# Reshaping a nanobody against a DPANN nuclease domain

A lone phenylalanine is the only aromatic residue in a site otherwise rich in charged side chains. The site spans strands, helices and loops of the target, a Phage-Barnase-EndoU-ColicinE5/D-RelE like nuclease 3 domain-containing protein from the DPANN group. All structures and binding outcomes here come from computation, not measurement.

Target sequence: MGIIFEVKDKTDRKLRMTDYNWYHIVKRHPEIASNKEKIVETLENPDKITDSLEDEETKYYYKYYKNRPSPYRYMRVIAKYLNGKGFIISSHFVKAMQ

Starting nanobody: QVQLVESGGGLVQTGGSLRLSCAASGRIFSNTLIGWFRQAPGKEREFVSSIRWGRELIFYANSVKGRFTISRDNAKNTVYLQMNSLKAEDTAVYYCAAGRIGPTVSLTREGVDYWGQGTQVTVSS

Predicted structure:
Amino acid sequence: MGIIFEVKDKTDRKLRMTDYNWYHIVKRHPEIASNKEKIVETLENPDKITDSLEDEETKYYYKYYKNRPSPYRYMRVIAKYLNGKGFIISSHFVKAMQ
Amino acid sequence: QVQLVESGGGLVQTGGSLRLSCAASGRIFSNTLIGWFRQAPGKEREFVSSIRWGRELIFYANSVKGRFTISRDNAKNTVYLQMNSLKAEDTAVYYCAAGRIGPTVSLTREGVDYWGQGTQVTVSS
């Protein structure tokens, strides 16, 4: 499992993008391939962070992008923190913050 | 102005390791990317890895992920490239580079403002 990039989130915890997760994200959401910068921005300076109701180790990061096509103007990045390590497991554009 | 001086290149056998150093001097802004490119004979310079000087942001090329690790020591104004599990295809002149972030969040050749002079890495079988 290779690490493509590493970024520190808003709370200064390291998050890692693996090649496996990147492949899966782009396969399901092809528009993400040209938007790595927005993933970085959303993790560093989110508009909102929410917890997963099912998994306390998972956090959802949201950021609004006014120049994105309506109605999918929010980037959501899903991060999982396990055993002191953080991973980016999914990302795509959504209609609203939850 | 930023000045970049590489060191640590040499000859190593396949499977071996080397650590490259890039000493940076001059005015280095927090949003500056510093990293490594490499150039094999007859090929264009290709990206290897980059690290943002201020808040850490690290990127690796596909060809080196899992084998190479970039780091920095801000007290010494130095960026390191730890190269493990070296292969013959890693043979190249390695250049330290500094520049601005692009849409790919990595240092791009077009975004490089300053280049080092290069250090040779040769991996023999």

Numbering runs sequentially along each chain, without an antibody scheme. Each step mutates the binder and compares it with the parent, the best design so far.

## R to T at position 55, I to T at position 58, V to D at position 105

Do these mutations favour or disfavour binding? They are predicted to disfavour it, so the parent stays.

In the parent's CDR2, R55 hydrogen-bonds to the backbone of target K8 and D9, and I58 pairs its backbone with target E6. In CDR3, V105 rests against target E37, where aspartate might be repelled. The variant has no reliable placement, and no single mutation can be blamed.

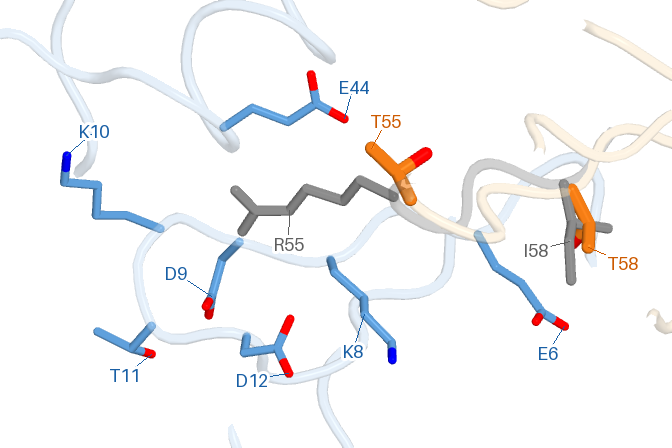
R to T at position 55 and I to T at position 58, overlaid on the parent's pose near target E6, K8 and D9, with old side chains gray, new ones orange and target residues blue. The close-ups each come from a single predicted structure, whose polar contacts are dashed; the discussion ignores those that don't recur across predictions.

## R to Y at position 55

Does tyrosine here raise, lower or preserve binding? It lowers predicted binding and is dropped.

The binder's R55 lies against target K8 and donates hydrogen bonds to the nearby backbone. With tyrosine, the modelled arrangement is uncertain. A rigid, neutral ring probably cannot replace arginine's flexible reach and charged tip.

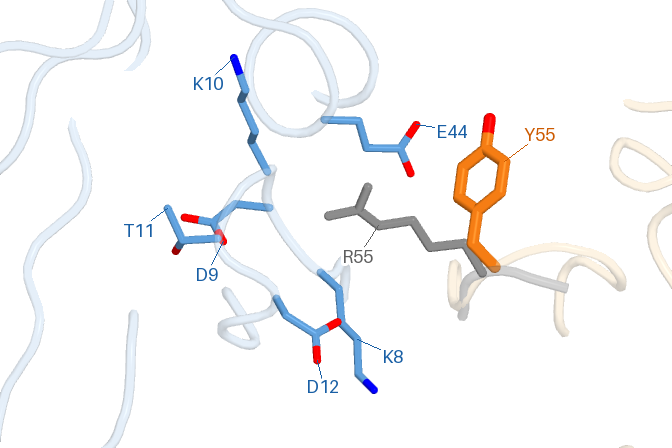
R to Y at position 55, with target K8, D9 and D12.

## R to Y at position 52

How would a binder with this mutation fare? Likely worse than the parent, which is kept.

R52 in CDR2 forms a salt bridge with E44 on a target helix. Tyrosine has no charge to offer, which may explain why the variant finds no dependable fit.

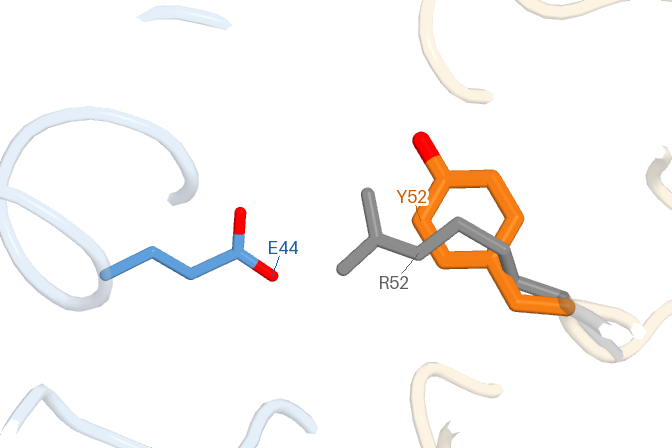
R to Y at position 52, overlaid on the parent's pose beside target E44.

## V to I at position 105

What does this mutation do to the interaction? It tightens it in the prediction, and the variant becomes the parent.

The binder's V105 touches only target E37, whereas isoleucine also reaches K36 and V40. The extra carbon plausibly covers more nonpolar surface on the helix, outweighing the loss of binder R55's side-chain packing against target K8.

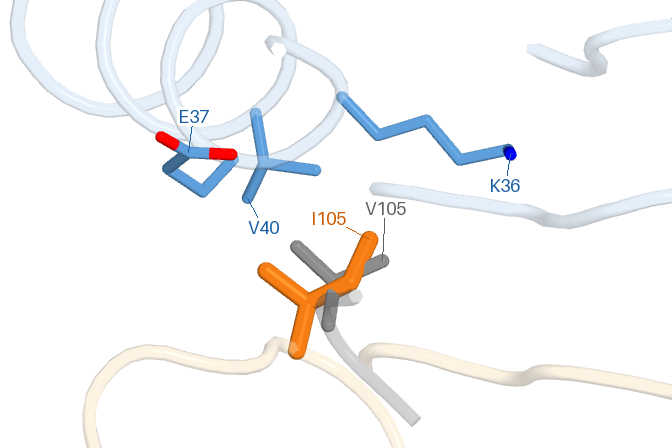
V to I at position 105, with target K36, E37 and V40.

## E to W at position 56

Is it true that this variant binds less tightly than the parent? No, it is predicted to bind more tightly, and the tryptophan is carried forward.

E56 in CDR2 leans on target K8. Tryptophan keeps that contact, extends over E6 and K14, and hydrogen-bonds to E6, although binder I58 stops nestling against E6. The broad ring probably suits the carbon stems of these charged residues, and it removes an acid from E6's neighbourhood.

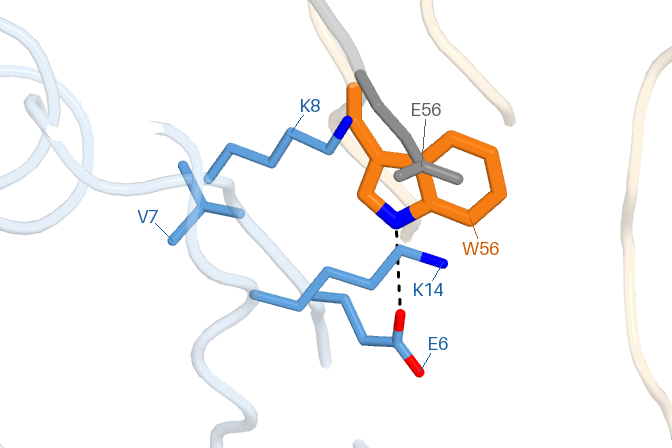
E to W at position 56, with target E6, V7, K8 and K14.

## L to I at position 57, I to S at position 58, F to L at position 59

Does this combination favour or disfavour binding? It strongly disfavours predicted binding and is discarded.

In the parent, L57 sits against target V7 and V40, I58 bonds to the E6 backbone, and F59 meets F5 and K36. The variant cannot be placed with confidence. Reshaping and shrinking this hydrophobic stretch may spoil its fit, but the individual effects are unknown.

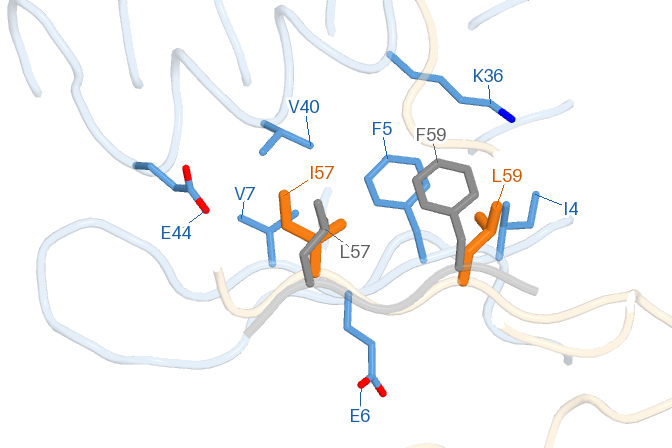
L to I at position 57 and F to L at position 59, with target F5, V7, K36 and V40.

## F to W at position 59, G to K at position 99, S to F at position 106

Do these mutations raise, lower or preserve binding? They raise computed binding, and all three enter the parent.

Tryptophan retains F59's contacts with target F5 and K36 and adds I4 and V40. In CDR3, S106 has no lasting contact, but phenylalanine lies against target K36 and E37, while binder I105 gives up K36. Neither glycine nor lysine at 99 steadily engages the target. Wider aromatic coverage is a plausible explanation, though no mutation can take the credit alone.

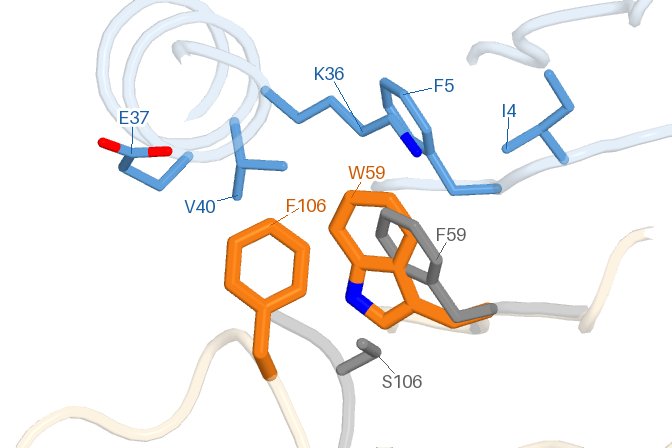
F to W at position 59 and S to F at position 106, with target I4, F5, K36, E37 and V40.

## E to S at position 110

How would the binder fare with this mutation? Likely on par with the parent, which remains in place.

Neither residue at this CDR3 position holds a contact with the target, so the lost charge seems to matter little.

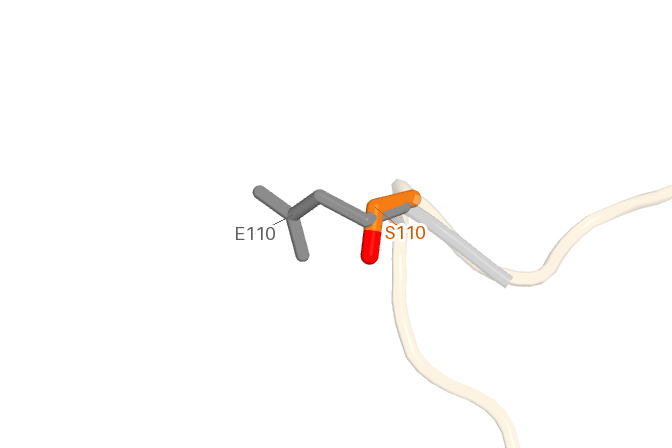
E to S at position 110, with no target residue close enough to draw.

## R to K at position 52, W to Y at position 56, L to I at position 57

What do these mutations do to the interaction? They are predicted to loosen it greatly, and none is kept.

The parent's R52 pairs with target E44, W56 spans E6, K8 and K14, and L57 covers V7 and V40. Each replacement stays in the same chemical class, yet no trustworthy arrangement emerges. Exact length and shape may matter at one or more of these positions.

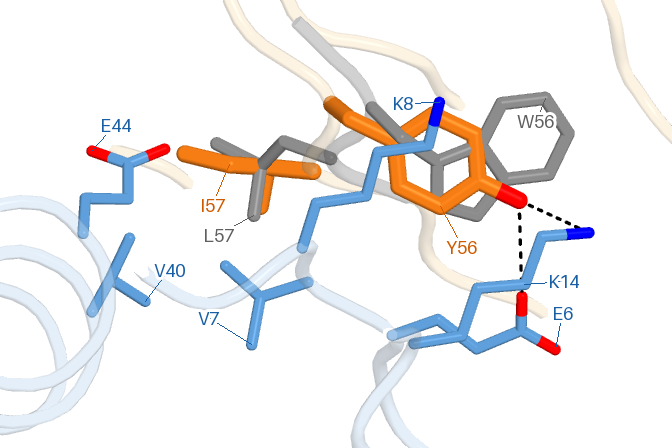
W to Y at position 56 and L to I at position 57, with target E6, V7, K8, K14 and V40.

## R to N at position 55, L to I at position 57, W to L at position 59

Is it true that this variant binds less tightly than the parent? Yes, far less tightly by prediction, so the parent stands.

The binder's R55 now makes a salt bridge with target D12 and a hydrogen bond to the D9 backbone. L57 contacts V7 and V40, and W59 covers I4, F5, K36 and V40. The variant's position is unresolved, perhaps through lost charge and bulk. Isoleucine at 57 recurs in poorly faring combinations but has not been tested alone.

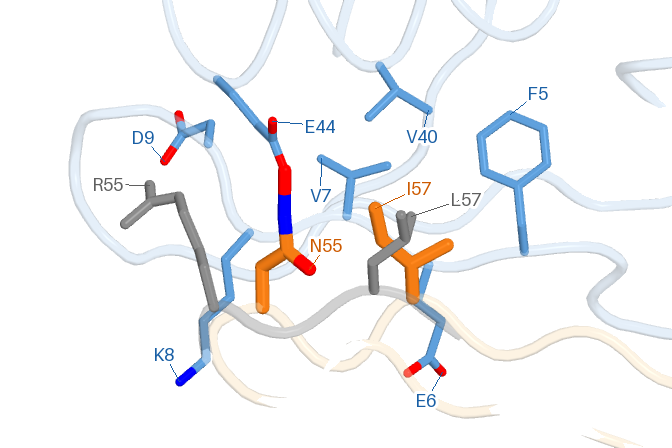
R to N at position 55 and L to I at position 57, with target V7, K8, D9 and V40.

## I to N at position 105

Does asparagine here favour or disfavour binding? It disfavours modelled binding, and isoleucine stays.

The parent's I105 presses against target E37, V40 and E41, while asparagine only grazes E37, V40 and E44. A polar amide is probably a poor cover for V40 and the glutamates' carbon stems.

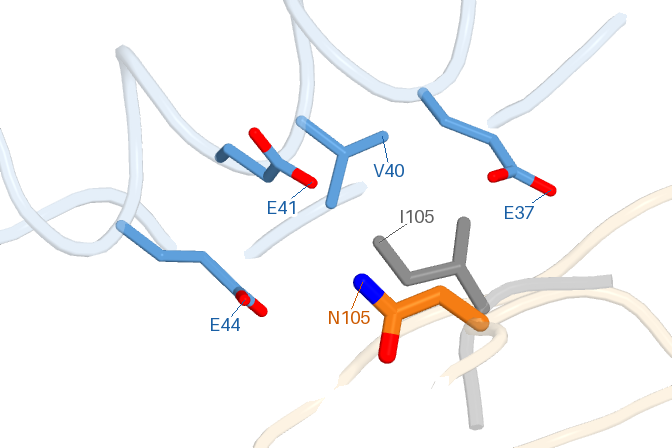
I to N at position 105, with target E37, V40, E41 and E44.

## T to S at position 104

Does this mutation raise, lower or preserve binding? It raises predicted binding, giving a new parent.

Neither threonine nor serine at this CDR3 position consistently touches the target, and binder F106 loses its contact with target K36. The contacts do not explain the gain.

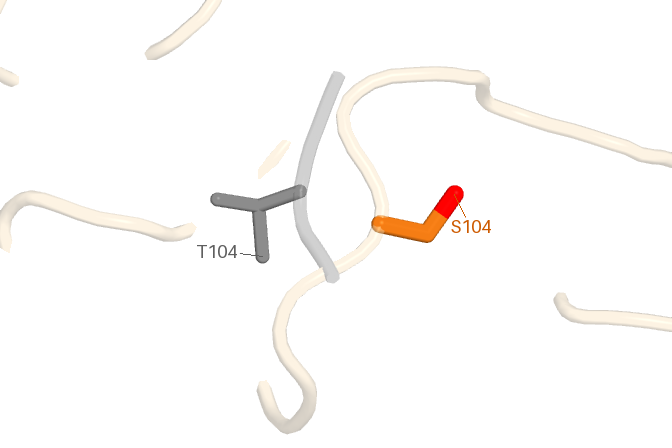
T to S at position 104, with no target residue near enough to show.

## I to H at position 105

How would a binder with histidine here fare? Likely worse than the parent, so it is set aside.

The binder's I105 meets both target E37 and V40, but histidine keeps only E37. As with asparagine, a polar group seems less suited to V40 than an aliphatic one.

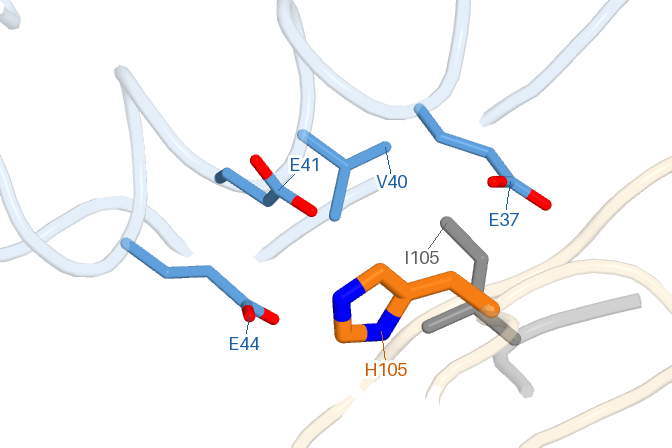
I to H at position 105, with target E37 and V40.

## R to S at position 52

What does this mutation do to the interaction? It loosens the computed interaction sharply, and arginine is retained.

Short, neutral serine loses the salt bridge with target E44 and makes no stable contact in its place. Binder R55 also loses its hydrogen bond to target D9, and binder F106 leaves target E37. Together with the tyrosine result, this suggests that the salt bridge steadies the wider interface.

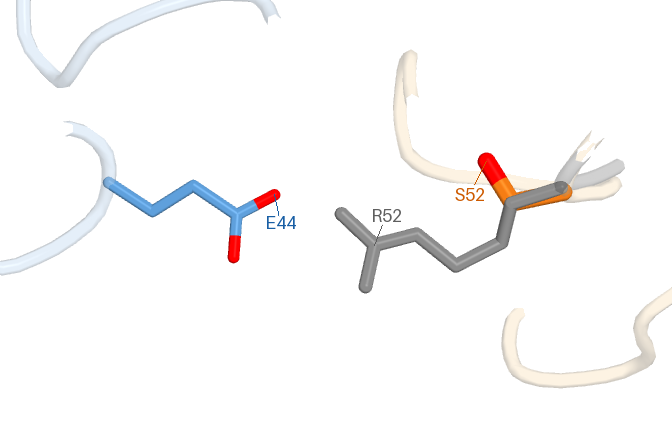
R to S at position 52, with target E44.

## L to P at position 57

Is it true that this variant binds less tightly than the parent? Yes, the predicted drop is large, and leucine stays.

The binder's L57 bridges V7 on the target's strand and V40 on its helix. With proline, no convincing fit appears. Its ring probably falls short of both valines and may distort the neighbouring backbone pairing.

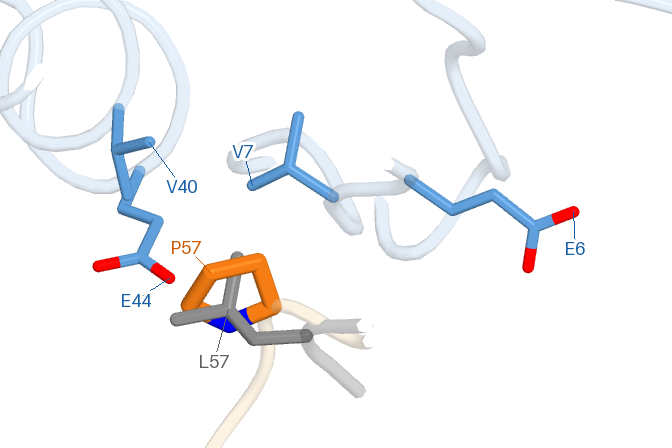
L to P at position 57, with target E6, V7 and V40.

## W to N at position 56, I to T at position 58, W to F at position 59

Do these mutations favour or disfavour binding? They are expected to disfavour it heavily, leaving the parent unchanged.

The parent's W56 covers target E6, V7, K8 and K14, I58 bonds to the E6 backbone, and W59 meets F5, K36 and V40. Where the variant sits is unclear. Losing both large rings plausibly hurts, but their effects cannot be separated from the threonine's.

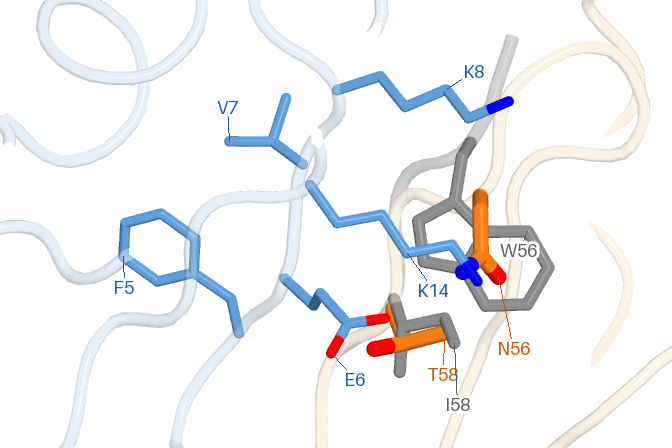
W to N at position 56 and I to T at position 58, overlaid on the parent's pose near target E6, V7, K8 and K14.

## The resulting design

The best design carries W56, W59, K99, S104, I105 and F106. It is predicted to bind far better than the start, with a confidently modelled interface.

Final nanobody: QVQLVESGGGLVQTGGSLRLSCAASGRIFSNTLIGWFRQAPGKEREFVSSIRWGRWLIWYANSVKGRFTISRDNAKNTVYLQMNSLKAEDTAVYYCAAKRIGPSIFLTREGVDYWGQGTQVTVSS

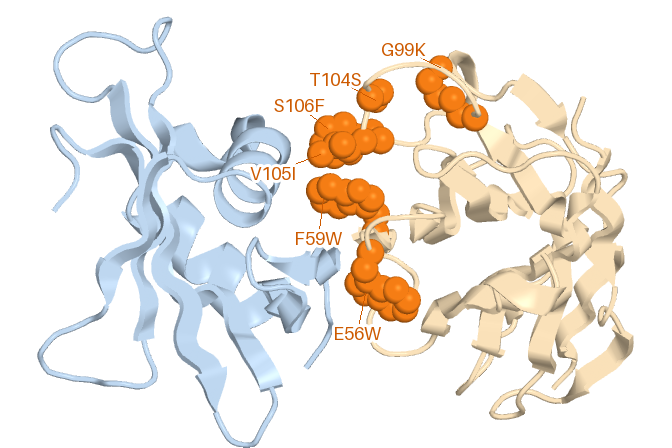
The whole final complex, with the target pale blue, the binder pale orange and side chains that differ from the start as orange spheres.

## What does this target want from a binder?

The predictions favour a CDR2 that runs along the target's strand, with binder W56, I58 and framework Y60 making backbone hydrogen bonds to target K8, E6 and I4. They favour arginine at 52 for target E44 and at 55 for target D12 and the nearby backbone. Framework K65 also pairs with target D19, though no step tests it.

Between the charges, the preference is for nonpolar bulk: tryptophan at 56 over target E6, K8 and K14, leucine at 57 against V7 and V40, and isoleucine at 105 against E37 and V40. Tryptophan at 59 beside target F5 and phenylalanine at 106 beside E37 are supported only as part of a group.

The predictions argue against giving up either arginine, placing proline at 57 or a polar residue at 105, and replacing several CDR2 contact residues at once, even with similar side chains.